# Reading a minibinder's interface with a nuclear transport factor 2 family protein

The surface this binder covers spans helices, strands and loops of its target, a nuclear transport factor 2 family protein from Actinomycetes. It mixes methionines and aromatic rings with several charged side chains. The binder has 66 residues in three helices, and makes most of its contacts through helix 2, the following loop and helix 3.

Target sequence: MGYQPSDEDLKSVEAWFAEYDALAEQGAIEQLADLAVFPMNLATDVPGGRAAVRQWTREEYVEAMRQAMGGGTAGLDLRSVRTPHFVSENLVVVETEATMTVDGRTESMSYVDLLVRTEDGWAFQTMVQGGWGHGWPVAKRG

Starting binder: SEELENLLRTVRSDAAAASAGKLTPAEIDRRAREGMQALRPFVTFFHGGGEQVRQVADALKELIRN

Predicted complex (target, then binder):
């Protein structure tokens, strides 16, 4: 039904996420920003039974990530399983099932991203994740 | 974020109540689960990092260990 990804398509997304995860582990914020398209769309839940959306510039993304990563790693075990769904040759909706472990207890959640093909390769353009609220991942104004 | 600050306050209060013997094991389990569920979106976005995430995780560990 629709576009059927080749093995090459699937491997390209897998390799891209391997690079993304390595950069995130290193805290390489500017290089992570190079793996996204700006303005980047964000969508989440807010109180009152509805959703909110916003866009970040590259500068907003970088500032948010510096604030988030400046406190060091929390020592949490986080594991992700990603399932790409090719909408078309150049548009992939990626479902991620993430599992967090704290002191032997686990909690899982799913979230969705839009990955788009650019002349420089794949890049994030939209992130959809419930539970951020009005503070978004980082409360900032700038 | 305001949400993370509120969560930290809630989990620390729960951990204190557990240490004072005011919570049953079932209440501890429920509050730990709820706290972890609320923390998840920030852990996934920040790849497990961030000072506020660490503080909440530490408070959850204290709650769980009672």
């Amino acid at each position: 039904m629709g576009y059927q990804p080749s093995d090459e398509d699937l491997k390209s997304v897998e390799a891209w996420f391997a690079e993304y995860d390595a950069l995130a582990e290193q805290g390489a914020i500017e290089q992570l920003a190079d793996l996204a398209v700006f303005p980047m769309n964000l969508a989440t839940d807010v109180p009152g039974g509805r959703a909110a959306v916003r866009q970040w510039t590259r500068e907003e993304y970088v500032e948010a990530m510096r604030q988030a990563m400046g406190g060091g790693t929390a020592g949490l075990d986080l594991r992700s399983v990603r399932t790409p769904h090719f909408v078309s040759e150049n548009l992939v909706v990626v479902e991620t099932e993430a599992t967090m472990t704290v002191d032997g207890r686990t909690e899982s959640m799913s979230y969705v991203d839009l990955l788009v093909r650019t002349e420089d390769g794949w890049a994030f353009q939209t992130m959809v994740q419930g539970g951020w609220g009005h503070g978004w991942p980082v409360a900032k104004r700038g | 974020s305001e949400e993370l600050e509120n969560l930290l306050r809630t989990v620390r209060s729960d951990a204190a109540a557990a240490s004072a013997g005011k919570l049953t094991p079932a209440e501890i389990d429920r509050r730990a689960r709820e706290g972890m569920q609320a923390l998840r979106p920030f852990v996934t976005f920040f790849h497990g990092g961030g000072e506020q995430v660490r503080q909440v995780a530490d408070a959850l560990k204290e709650l769980i260990r009672n």

Every structure and outcome here reflects a computed view of the interface, not a laboratory measurement. Each candidate carries substitutions chosen by a script and is compared with its parent, the best design so far. Substitutions always belong to the binder.

## Candidate 1: M36Y, I64V and R65D

Binder M36, in helix 2, lies against target M100, V102, R105, T106 and E107. In helix 3, I64 touches target D103 and R105, while R65 forms a salt bridge with that same aspartate.

With all three replaced, the binder is predicted to bind far more weakly than the parent. No reliable pose emerges, so there are no new contacts to inspect. Tyrosine may crowd the methionine's site, and aspartate may repel target D103, but the effects cannot be separated.

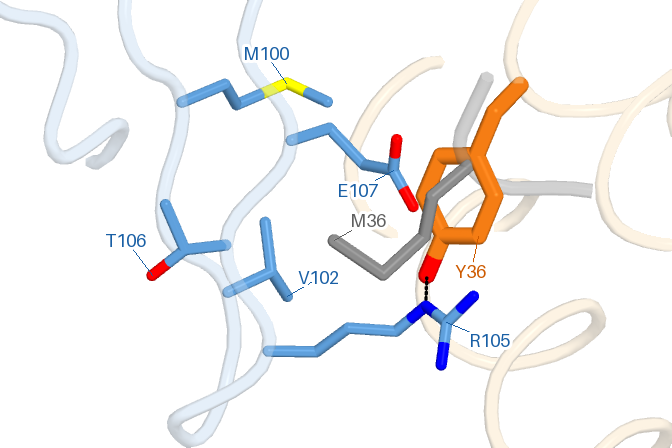
M36Y beside target M100, V102, R105, T106 and E107, with the old side chain in gray, the new one in orange and target residues in blue. These views use one predicted model apiece and draw its polar contacts as dashes; a bond that most other predictions lack is treated as absent in the text.

## Candidate 2: D29N, F46M and I64V

In helix 2, D29 forms a salt bridge with target R105, and F46 rests against target A68, P137 and V138. I64 is again shortened to valine.

Taken together, these substitutions hurt predicted binding. N29 offers target R105 only a hydrogen bond, M46 retains only target A68, and V64 keeps its neighbors. The lost charge pair and lost ring are both plausible causes.

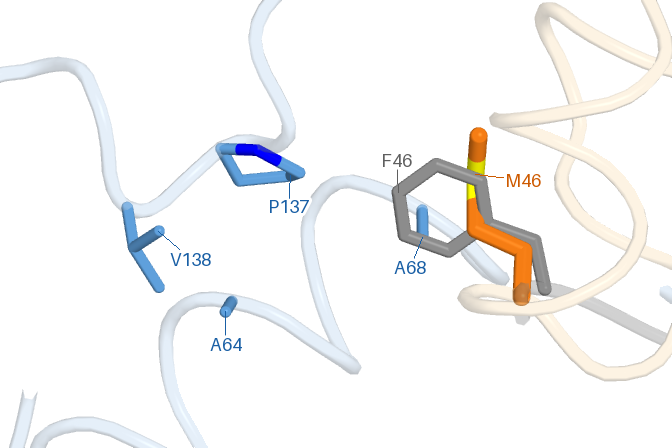
F46M with target A64, A68, P137 and V138.

## Candidate 3: A32I and Q37R

Both positions sit in helix 2. A32 only grazes target R105, while Q37 touches target E107 and hydrogen-bonds to it.

The pair strengthens predicted binding, and this candidate becomes the parent. I32 now lies against target R105, and R37 forms a salt bridge with target E107. A larger aliphatic group can cover the hydrocarbon stem of an arginine, and a positive charge complements glutamate, so either substitution could supply the gain.

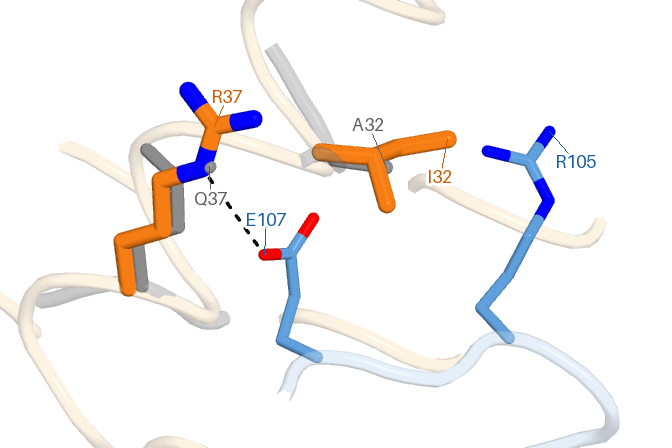
Q37R and A32I with target R105 and E107.

## Candidate 4: E5Y

E5, in helix 1, has no consistent contact with the target.

The prediction suggests little change in affinity, and the parent stays. Y5 finds no steady partner either, which probably explains why exchanging a charge for a ring matters so little.

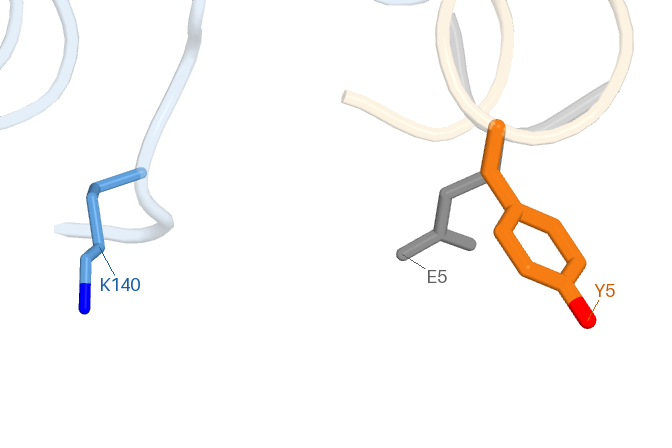
E5Y with target K140.

## Candidate 5: L4R and F46D

L4, in helix 1, makes no lasting target contact. F46, at the end of helix 2, meets target A68, P137 and V138.

This binder is modelled as binding more weakly than the parent. The pose shifts, R4 just brushes target Q67 and A68, and D46 has no steady partner. Putting a carboxylate on a nonpolar patch is the likelier problem, since it must shed water for little return, although L4R may contribute.

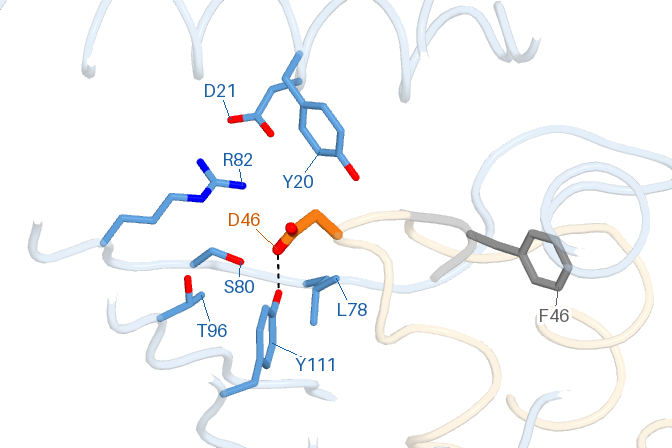
F46D, with the old binder laid onto the new pose, and target residues including Y20, L78, R82 and Y111.

## Candidate 6: F45L

F45 extends from helix 2 into a hydrophobic cluster of target W56, M65, M127, W132 and P137.

Leucine here hurts predicted binding. L45 reaches only target W132, and binder F42 loses its contacts with target W132 and P137. Because this is a single substitution, the lesson is cleaner: being hydrophobic seems insufficient, and the site probably needs the reach and flat face of the ring.

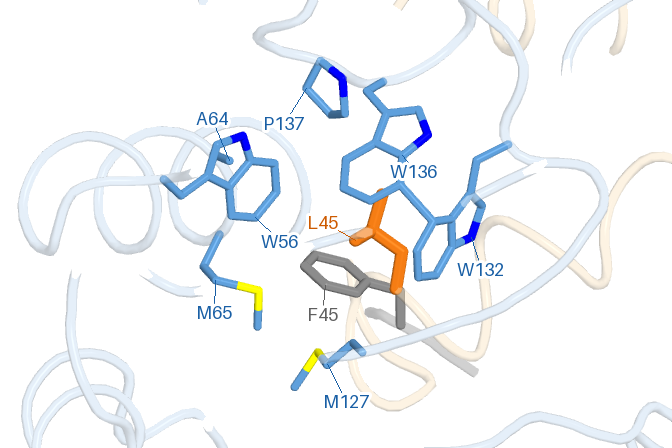
F45L among target residues including W56, M65, M127, W132 and P137.

## Candidate 7: R40E

In the parent, R40 of helix 2 runs along target M100, E107, S108 and M109, and hydrogen-bonds to the backbone of S108.

Reversing its charge weakens predicted binding. E40 keeps target M100 and M109 but loses the hydrogen bond. A short acidic side chain probably sits poorly between methionines, especially with target E107 nearby.

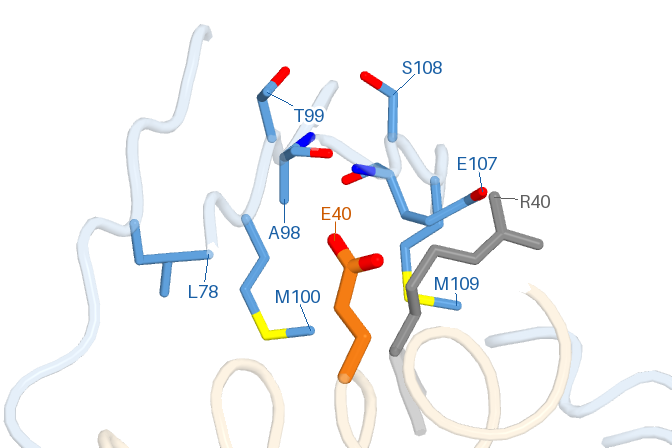
R40E with target residues including M100, E107, S108 and M109.

## Candidate 8: R54H

R54, in helix 3, has no stable target contact in the current parent.

Predicted affinity looks about the same, so the substitution is not kept. H54 touches target A74 and G75 and hydrogen-bonds to the backbone of A74. Notice that added contacts need not improve a design; these may simply replace equally good interactions with water.

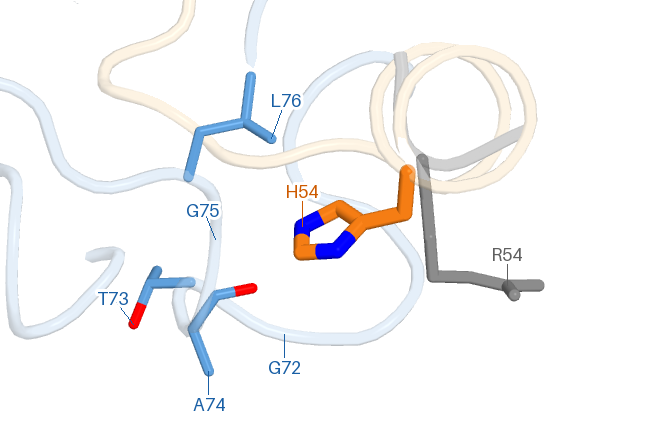
R54H beside target G72, T73, A74, G75 and L76.

## Candidate 9: M36N and H47Y

M36 covers the target patch around M100 and V102. H47, in the loop after helix 2, touches target Y20 and A24 and hydrogen-bonds to the tyrosine.

This candidate is expected to bind far more weakly than the parent. It cannot be placed on the target with confidence. Asparagine may be too short and polar for the methionine's site, or tyrosine too large for the histidine's; neither is tested alone.

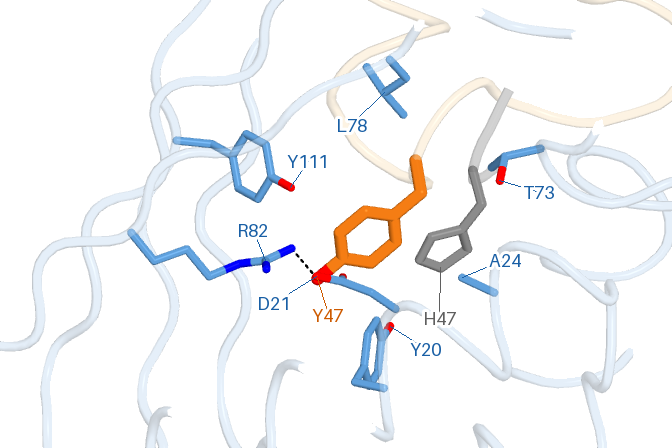
H47Y with target residues including Y20, D21 and A24.

## Candidate 10: L39V, T44S and L60D

In helix 2, L39 contacts target M100, while T44 touches target M109 and Y111 and hydrogen-bonds to target Q129. L60, in helix 3, hardly reaches target V102.

The combination greatly hurts predicted binding. The binder adopts a different pose, in which V39 still meets target M100, S44 loses only target M109, and D60 has no steady partner. These modest losses do not explain so large a drop. One possibility is that aspartate at position 60 destabilizes the binder's own helical bundle.

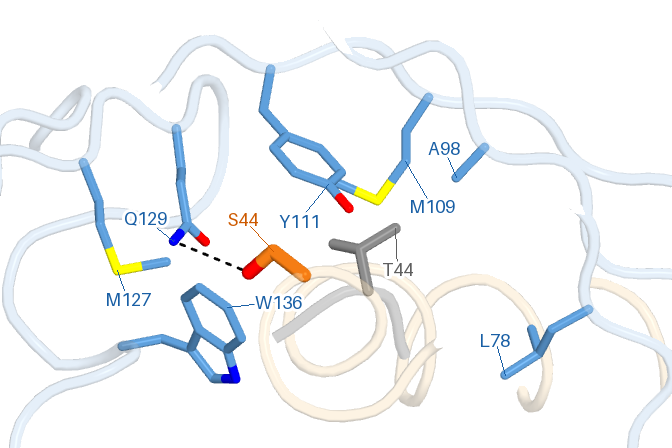
T44S with target residues including M109, Y111 and Q129.

## Candidate 11: E3Y, P41A and F46Y

E3, in helix 1, touches target G133 and hydrogen-bonds to the backbone of target H134 and G135. P41, in helix 2, meets target M109, Q129, G131 and W132. F46 still lies against target A68, P137 and V138.

These substitutions strengthen predicted binding, and all are carried forward. The pose shifts: Y3 rests on target W132 and H134, while A41 touches target M109 and hydrogen-bonds through its backbone to target Q129. Y46 spreads across target A64, M65, A68, W132 and P137. Broader aromatic packing may help, as may relieving a helix of its proline, but no single substitution can take the credit.

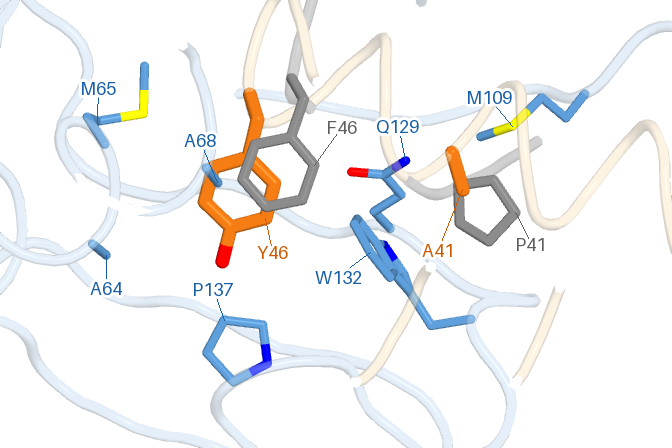
F46Y and P41A with target A64, M65, A68, M109, Q129, W132 and P137.

## Candidate 12: H47S and R65Y

H47 now contacts target Y20, A24 and M69, and keeps its hydrogen bond to Y20. R65 pairs with target D103.

Here the prediction flags a large loss of affinity. S47 retains only target A24, and Y65 finds no consistent partner. Removing a hydrogen bond and a salt bridge in separate parts of the interface probably accounts for the drop, though their shares are unknown.

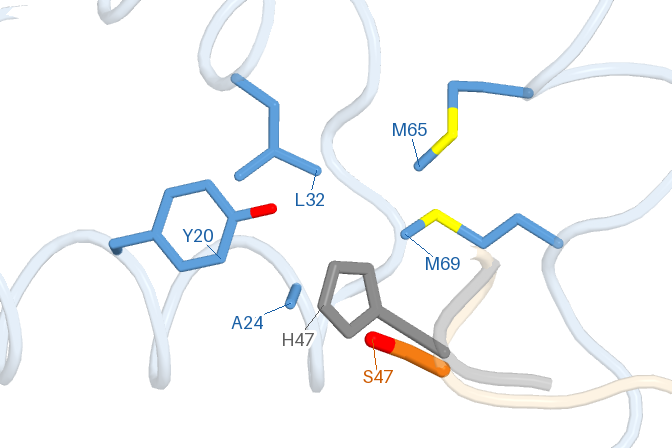
H47S with target Y20, A24, L32, M65 and M69.

## Candidate 13: G49S

G49, in the loop between helices 2 and 3, makes backbone-to-backbone hydrogen bonds with target M69, G70 and G72.

The serine variant is computed to bind more weakly than the parent. S49 merely skims that stretch, and binder G50 also loses its hydrogen bond to target G72. Glycine likely permits a close approach or a backbone shape that even a small side chain disturbs.

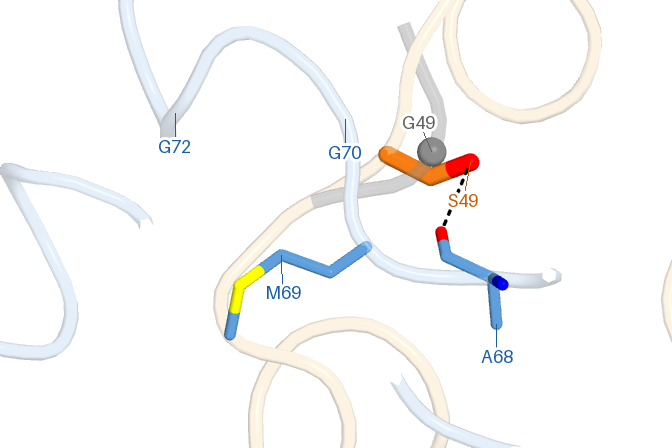
G49S with target A68, M69, G70 and G72.

## Candidate 14: R54L

In this parent, R54 of helix 3 makes only glancing contact with target A74.

Leucine makes no clear difference to predicted binding and is not kept. L54 stays just as marginal. Together with the histidine result, this suggests that the interface depends little on this side chain.

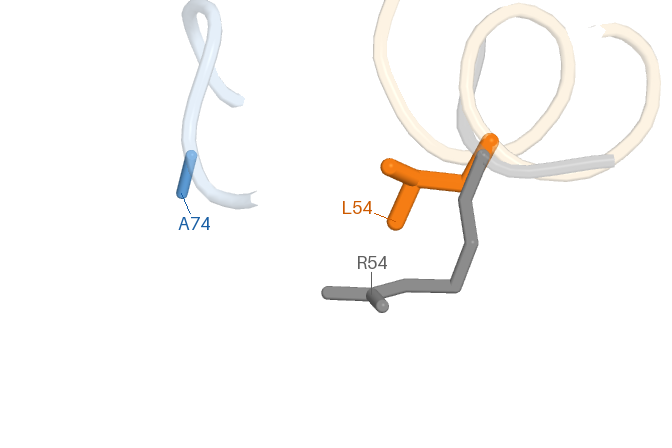
R54L beside target A74.

## Candidate 15: R40L

Following the pose shift, R40 lies among target L78, A98, M100 and M109. It hydrogen-bonds to target S80 and to the backbone of target R79 and T99.

R40L strengthens predicted binding and joins the parent. L40 gives up those hydrogen bonds and nestles against target A98, T99, M100, S108 and M109. Binder V43 gains contact with target L78, and binder T44 gains a hydrogen bond to target Q129. Recall that glutamate fares worse than arginine here. The site seems mainly hydrophobic, tolerating arginine for its long stem but preferring a side chain with no charge to bury.

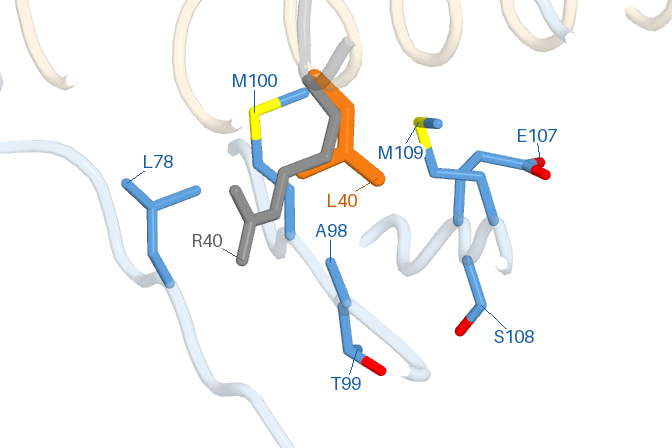
R40L with target residues including A98, T99, M100, S108 and M109.

## Candidate 16: L39V and F42H

Within helix 2, L39 touches target L76 and M100, and F42 touches target A68 and W132.

The prediction points to a loss of affinity, so the parent stays. V39 no longer reaches target L76, and H42 trades the phenylalanine's packing for a hydrogen bond to the backbone of target A68. Reduced nonpolar contact at either position could be responsible.

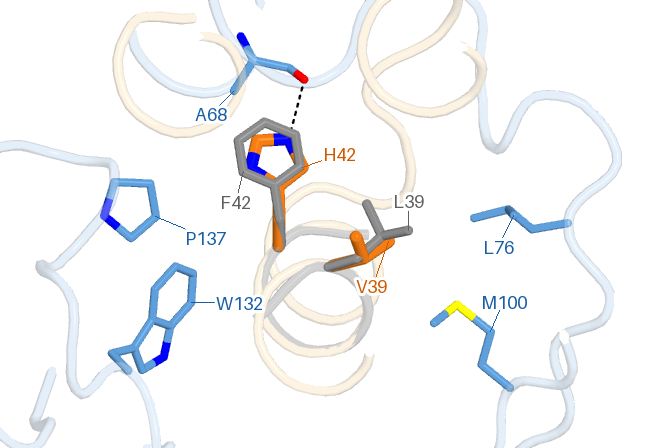
F42H and L39V with target A68, L76, M100, W132 and P137.

## The resulting design

The best design is candidate 15, which carries E3Y, A32I, Q37R, R40L, P41A and F46Y. Its interface is modelled with confidence, and it is predicted to bind far better than the starting binder.

Final binder: SEYLENLLRTVRSDAAAASAGKLTPAEIDRRIREGMRALLAFVTFYHGGGEQVRQVADALKELIRN

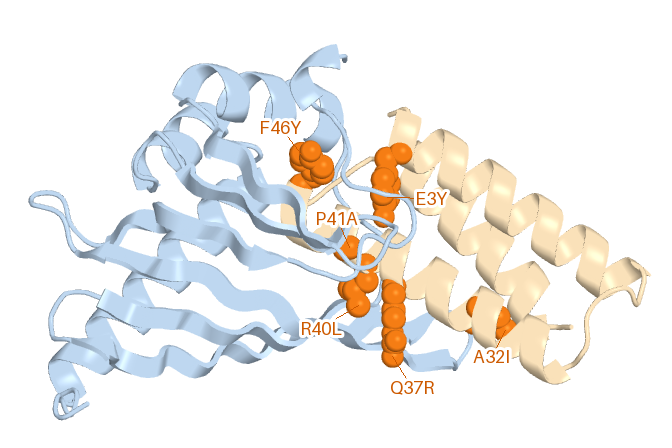
The whole final complex, with the target in pale blue, the binder in pale orange and side chains that differ from the start as orange spheres.

## What this target wants from a binder

The predictions favor a largely hydrophobic face on helix 2. The clearest evidence supports leucine at binder position 40, against target A98, M100 and M109, and phenylalanine at 45, against target W56, M127 and W132. Combined substitutions suggest, less directly, methionine at 36, leucine at 39, alanine at 41, and tyrosine or phenylalanine as retained at 3, 42 and 46.

Around that face, the favored designs match the target's polar groups. Binder D29, R37 and R65 pair with target R105, E107 and D103, respectively, and binder I32 lies against the target arginine. Binder T44 and H47 hydrogen-bond to target Q129 and Y20, while glycine at 49 supports backbone pairing with the target.

The predictions argue against glutamate at 40, leucine at 45 and serine at 49, and probably against a charge at 46 or 60. The substitutions tried at positions 5 and 54 offer no clear gain, even when they add contacts.